User: The target is single-stranded DNA-binding protein from Clostridiaceae.

Target sequence: MNKVTLIGRLTKDADLVDLNDPERKGVTFTLAVDKRHKNINGEREADFIPIIHFTNHYDSLIKYLLKGRLIAISGRISVYSKDQQDGTRKYYTSVVADEIKFLESRKETAI

Starting minibinder: GEEEEEEEAEEALREYTKEQQRENIQNNAYAAIAALKEEGASPEEIEEVAKQFKKIMEKAFEEEEEES

Co-folded model of the target and the binder:
Amino acid sequence: MNKVTLIGRLTKDADLVDLNDPERKGVTFTLAVDKRHKNINGEREADFIPIIHFTNHYDSLIKYLLKGRLIAISGRISVYSKDQQDGTRKYYTSVVADEIKFLESRKETAI
Amino acid sequence: GEEEEEEEAEEALREYTKEQQRENIQNNAYAAIAALKEEGASPEEIEEVAKQFKKIMEKAFEEEEEES
Repeated sequence: MNKVTLIGRLTKDADLVDLNDPERKGVTFTLAVDKRHKNINGEREADFIPIIHFTNHYDSLIKYLLKGRLIAISGRISVYSKDQQDGTRKYYTSVVADEIKFLESRKETAI
Repeated sequence: GEEEEEEEAEEALREYTKEQQRENIQNNAYAAIAALKEEGASPEEIEEVAKQFKKIMEKAFEEEEEES
């Protein structure tokens, strides 16, 4: 079982990945997810988690995946390994999102 | 209330470094490659994805070139 659920804010506007094939199109971004506890200085810290989402609806999503937007994602962890020339192995970890849900509207005010 | 919400967003984003951004773009590139390999994509298709992420990397750091 490989399941991830994250809530956080985009660090920057998302980027498109476009190979002129509906199954190989998507959006990529980094999600800032607050840590459970503040640091020793009382400051809030975040984990910066790389997200990629493959979808043929990338052109509608990109308009809303803007810096600072609060979203929820669900998906899986992807780990890729590559052998290096020195005999060691490097690991690259990302989250492949299956679903993205927008959690707030900038137009609505707080109660 | 509104000021506090803006402050939280700015605080979370202020810690994001260019080094972390580089690593995250690279991690996402390899996730795309892994997904394509599972679907049986050709080596040419995989190289095209790598080119797309190279452009994303260059875009992310174009500010440095303008200042130089």

Reply: All structures and binding effects here are computed rather than measured, so they may be mistaken.

User: Binder L13, in helix 1, rests against target T11. How would you rate L13N?

Reply: Most likely neutral for binding. N13 makes no lasting contact, suggesting the leucine contributes little. The starting design remains the reference.

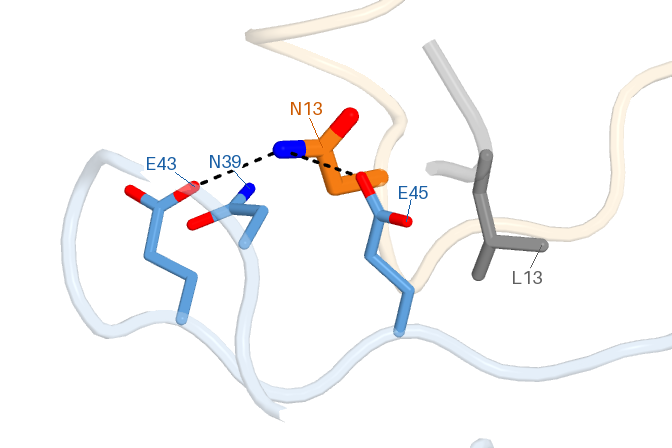
L13N near target N39, E43 and E45, with the old binder overlaid on the new pose (old side chain gray, new orange, target blue). Each close-up shows one of several predicted models, with close polar atoms joined by dashes; the text follows the consensus of the predictions, so the two can differ.

User: Binder E15, in helix 1, touches target F48 and sits near E43. Binder E45, in helix 3, pairs with target R24 but lies near D21. Is binding preserved with E15R and E45D?

Reply: Preserved and improved, the predictions say. R15 forms a salt bridge with target E43, and D45 hydrogen-bonds to target N20. Relieving two like-charge encounters probably helps, though neither swap is tested alone. This becomes the reference.

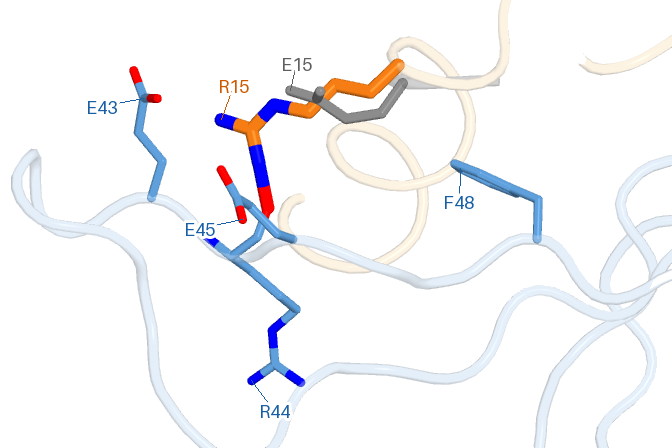
E15R with target E43, R44, E45 and F48.

User: Quick question: does F53L improve binding? This helix 3 ring lies against target V17 and T28.

Reply: No, it's predicted to bind worse. L53 keeps only V17, and binder Q52 and I56 lose contacts too. Leucine seems too small to cover this strand surface, so F53 stays.

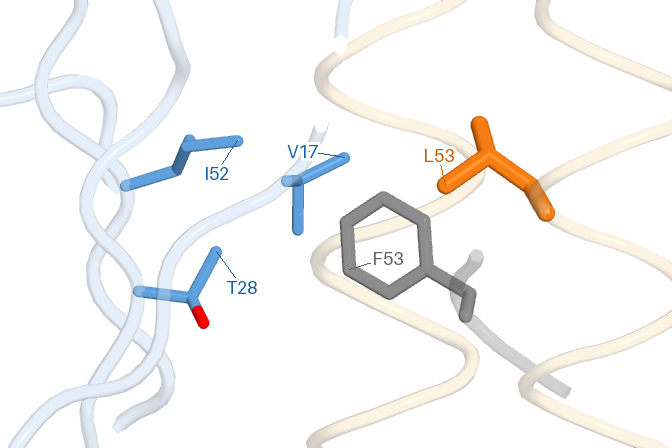
F53L with target V17, T28 and I52.

User: Binder A9, in helix 1, just grazes target R9. Is binding impaired by A9F?

Reply: Not at all; predicted binding is enhanced. The ring meets target R9, A32 and G68, probably filling space that alanine leaves empty. Binder E5 also gains a salt bridge to R9. The reference now includes F9.

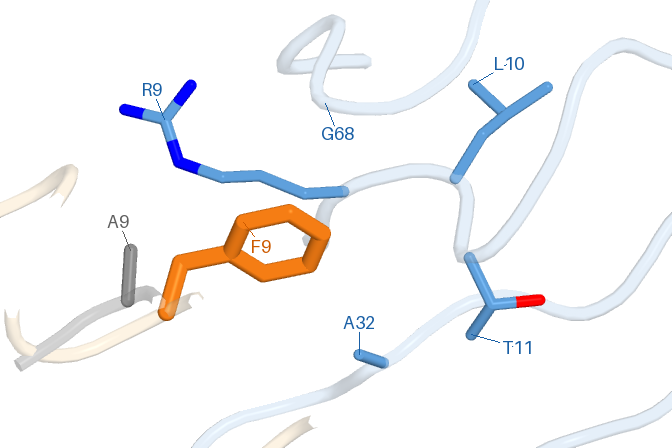
A9F with target R9, L10, T11, A32 and G68.

User: In helix 3, binder F53 covers target V17 and T28, while K59 pairs with target D15. What's your rating of F53Y with K59E?

Reply: Neutral in the predictions. Y53 keeps both contacts and adds a hydrogen bond to T28, while E59 loses the salt bridge. The effects may cancel, or both may be small. Neither swap is kept.

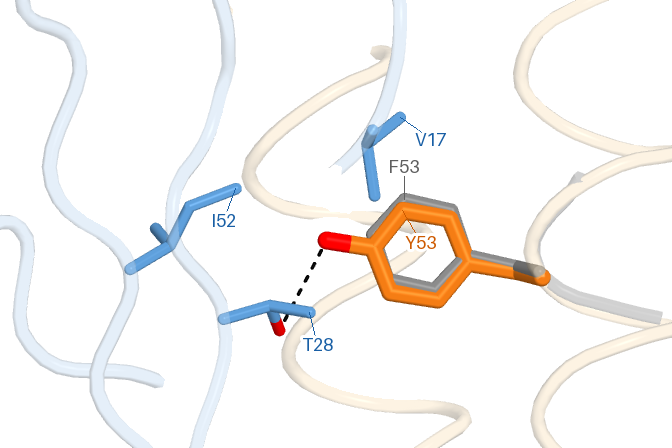
F53Y with target V17, T28 and I52.

User: Binder E11, in helix 1, hydrogen-bonds to target R44's backbone, and loop residue E65 pairs with target K12. Does binding survive E11D with E65G?

Reply: Yes, it's computed to be essentially preserved. The shorter D11 only brushes target E43 and R44, and G65 has no stable partner. Both original contacts look dispensable, and the reference stands.

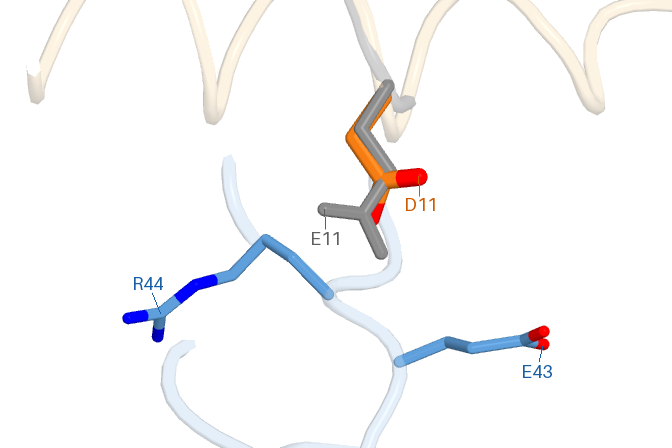
E11D with target E43 and R44.

User: Binder N27, in helix 2, touches target P50, Y92 and T93, bonding to T93's backbone. Q52, in helix 3, touches target V17 and D18, bonding to D18's backbone. Do N27Q and Q52P make it bind better?

Reply: No, predicted binding falls, and both are dropped. Q27 retains asparagine's contacts, but P52 touches only target L19, and binder F53 loses target T28. Proline may distort helix 3, though the pair doesn't isolate it.

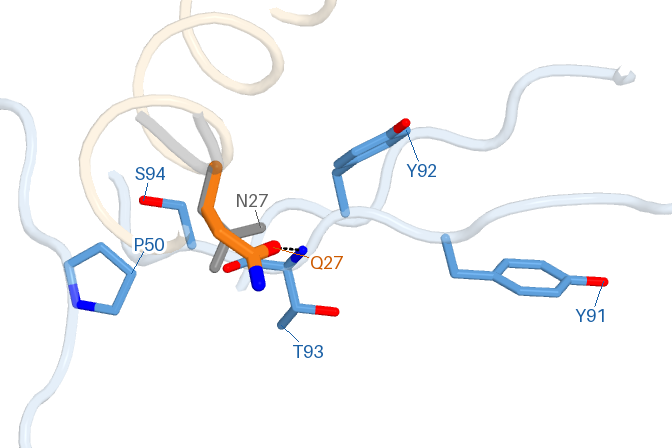
N27Q with target P50, Y91, Y92, T93 and S94.

User: Binder E39, in helix 2, forms a salt bridge with target R24, as K59 does with target D15. Do E39D and K59H impair binding?

Reply: No, it's expected to hold level. D39 still reaches R24, while H59 has no regular partner. Losing the D15 bridge again without a net cost suggests it matters little. The reference is unchanged.

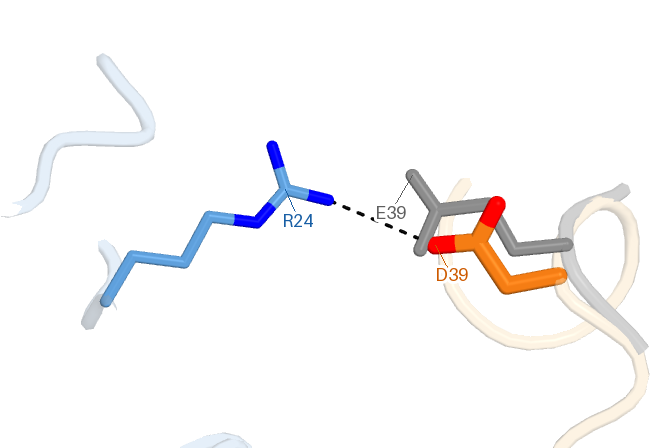
E39D with target R24.

User: Binder D45 hydrogen-bonds to N20 in a target loop. How does D45P rate?

Reply: Probably neutral for binding, and it isn't adopted. P45 still touches N20 without the hydrogen bond, so that bond seems optional. Proline may be tolerated because this position is early in helix 3.

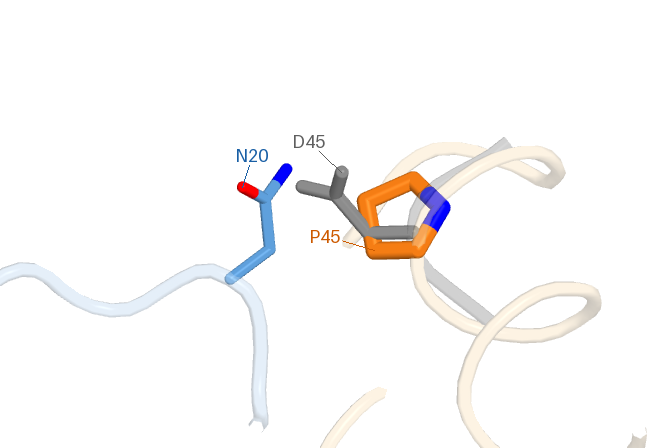
D45P with target N20.

User: Binder A31, in helix 2, lightly touches target I52, F54, S78 and S94. Is binding preserved in the A31R variant?

Reply: No, it's reduced in the predictions, so A31 stays. R31 reaches target I52 and V96 and hydrogen-bonds to S78, but binder N28 and Y30 lose hydrogen bonds to target S94 and K82. A long, charged side chain probably suits this partly nonpolar space poorly.

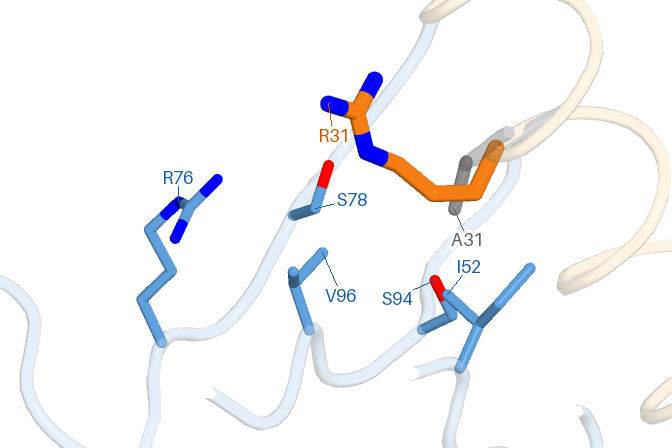
A31R with target I52, R76, S78, S94 and V96.

User: In helix 2, binder N24 touches target P50 and bonds to F48's backbone, while binder A32 rests on target F54. Does N24K with A32E raise binding?

Reply: No, it's predicted to be far worse and is discarded. The complex can't be placed reliably, so the new contacts are unknown. Lysine might disrupt the backbone bond, or glutamate might bury a charge beside F54; either or both could be responsible.

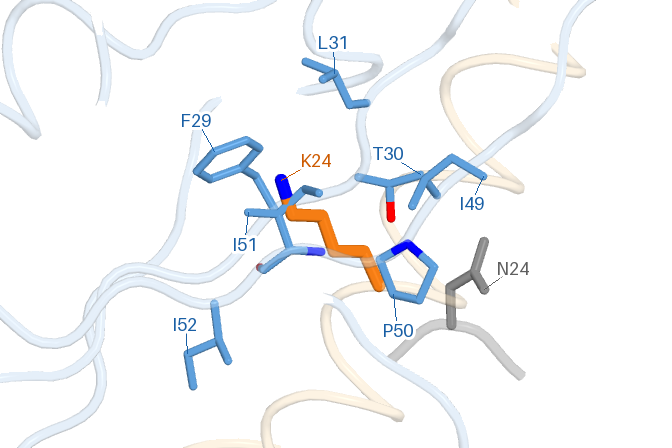
N24K overlaid on the earlier design's pose, with target F29, T30, L31 and I49 through I52.

User: Binder F9 contacts target R9, A32 and G68. Loop residue Y16 contacts target T11, T30 and F48, hydrogen-bonding to T30. Is binding impaired by F9Y with Y16M?

Reply: Yes, modelled binding is impaired. Y9 keeps only R9, and M16 keeps T11 and F48 but loses T30. The added hydroxyl may fit poorly, and methionine can't replace tyrosine's hydrogen bond. The blame can't be divided, and neither swap is kept.

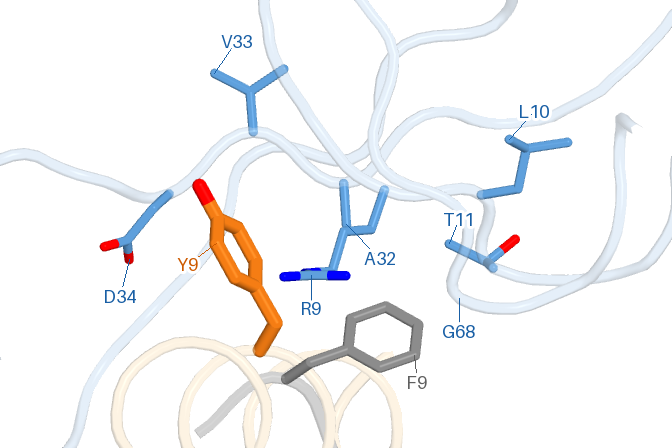
F9Y with target R9, L10, T11, A32, V33, D34 and G68.

User: Binder V49, in helix 3, nestles against target V17 and L19. Rate V49Y for me.

Reply: Very harmful to binding, most likely. Y49 touches only L19, and distant binder residues E8 and E11 lose target R44. The bulky ring may shift the whole binder, though the contacts don't fully explain so large a drop. V49 remains.

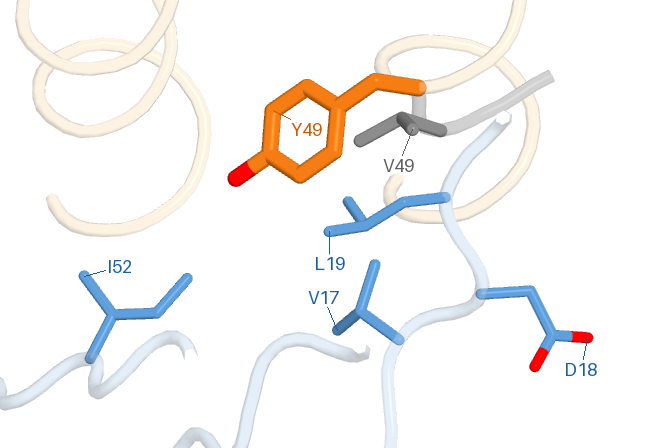
V49Y with target V17, D18, L19 and I52.

User: Binder Q20, in helix 2, skims target F48, and F53 lies on target V17 and T28. Is binding maintained with Q20R and F53M?

Reply: No, it's predicted to weaken, so the reference holds. R20 finds no consistent partner, and M53 loses T28, as leucine did. That fits a preference for an aromatic ring at 53, although Q20R may contribute.

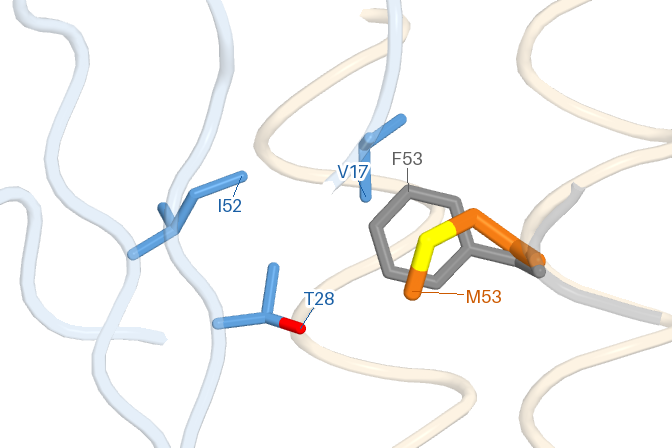
F53M with target V17, T28 and I52.

User: Back to binder A31 and its faint contacts with target I52, F54, S78 and S94: does A31I bind better?

Reply: No, computed binding stays about the same. I31 meets target S78, V79, Y80, Y92 and S94, but binder N28 and Y30 lose hydrogen bonds to target T28 and K82. Gains and losses may balance, and the swap isn't kept.

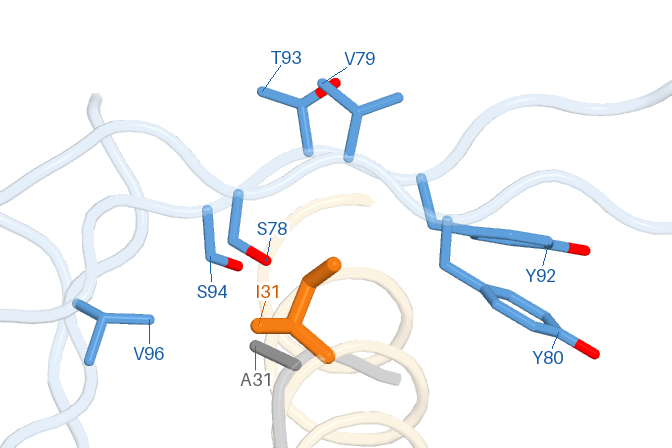
A31I with target S78, V79, Y80, Y92, T93, S94 and V96.

User: Binder E4, in the N-terminal loop, has no persistent contact, and binder A32 touches target F54. Do E4L and A32M impair binding?

Reply: Not at all; the prediction improves, making this the reference. L4 lies against target A32 and D34, and its backbone hydrogen-bonds to R9. M32 spans target V17, G26, I52 and F54. Added nonpolar contact probably explains the gain, but neither swap can be credited alone.

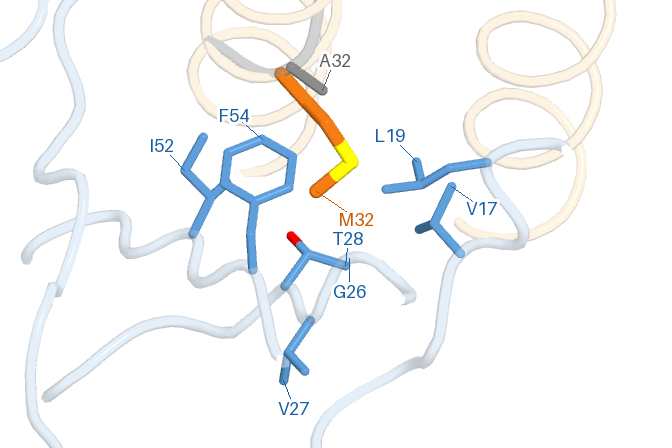
A32M with target V17, L19, G26, V27, T28, I52 and F54.

User: Which design is best overall?

Reply: The one carrying E4L, A9F, E15R, A32M and E45D. It's predicted to bind far better than the start, with a confidently modelled interface.

Final sequence: GEELEEEEFEEALRRYTKEQQRENIQNNAYAMIAALKEEGASPEDIEEVAKQFKKIMEKAFEEEEEES

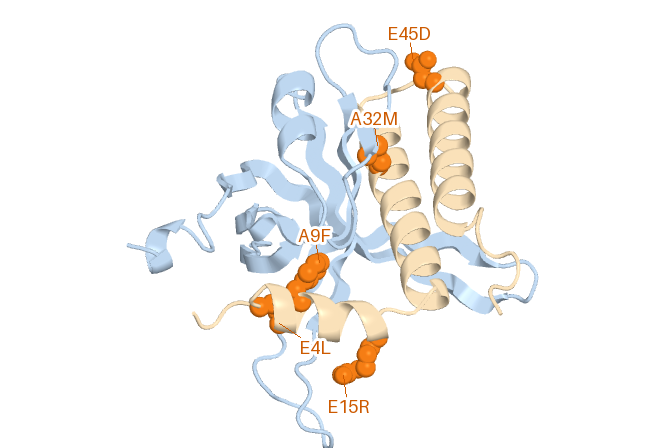
The final complex, with the target pale blue, the binder pale orange and the changed side chains as orange spheres.

User: What does this target want from a binder?

Reply: The predictions favor well-fitted nonpolar side chains against its strands. The clearest cases are binder F9 against target R9, A32 and G68, an aromatic at 53 over target V17 and T28, and compact V49 beside target V17. As pairs, L4 with M32 is favored, as is R15, facing target E43, with D45.

Binder N24, N27 and N28 supply central hydrogen bonds to the target's backbone, while Y16 covers target T11 and F48, and Y30 covers target Y80 and Y92. These look worth keeping, though none is tested alone. Binder positions 11, 13, 59 and 65 appear more forgiving.

The predictions argue against tyrosine at 49, arginine at 31 and leucine at 53. They also disfavor the pairs N24K with A32E, N27Q with Q52P, F9Y with Y16M, and Q20R with F53M. Extra contacts seem to pay only when the surrounding fit survives.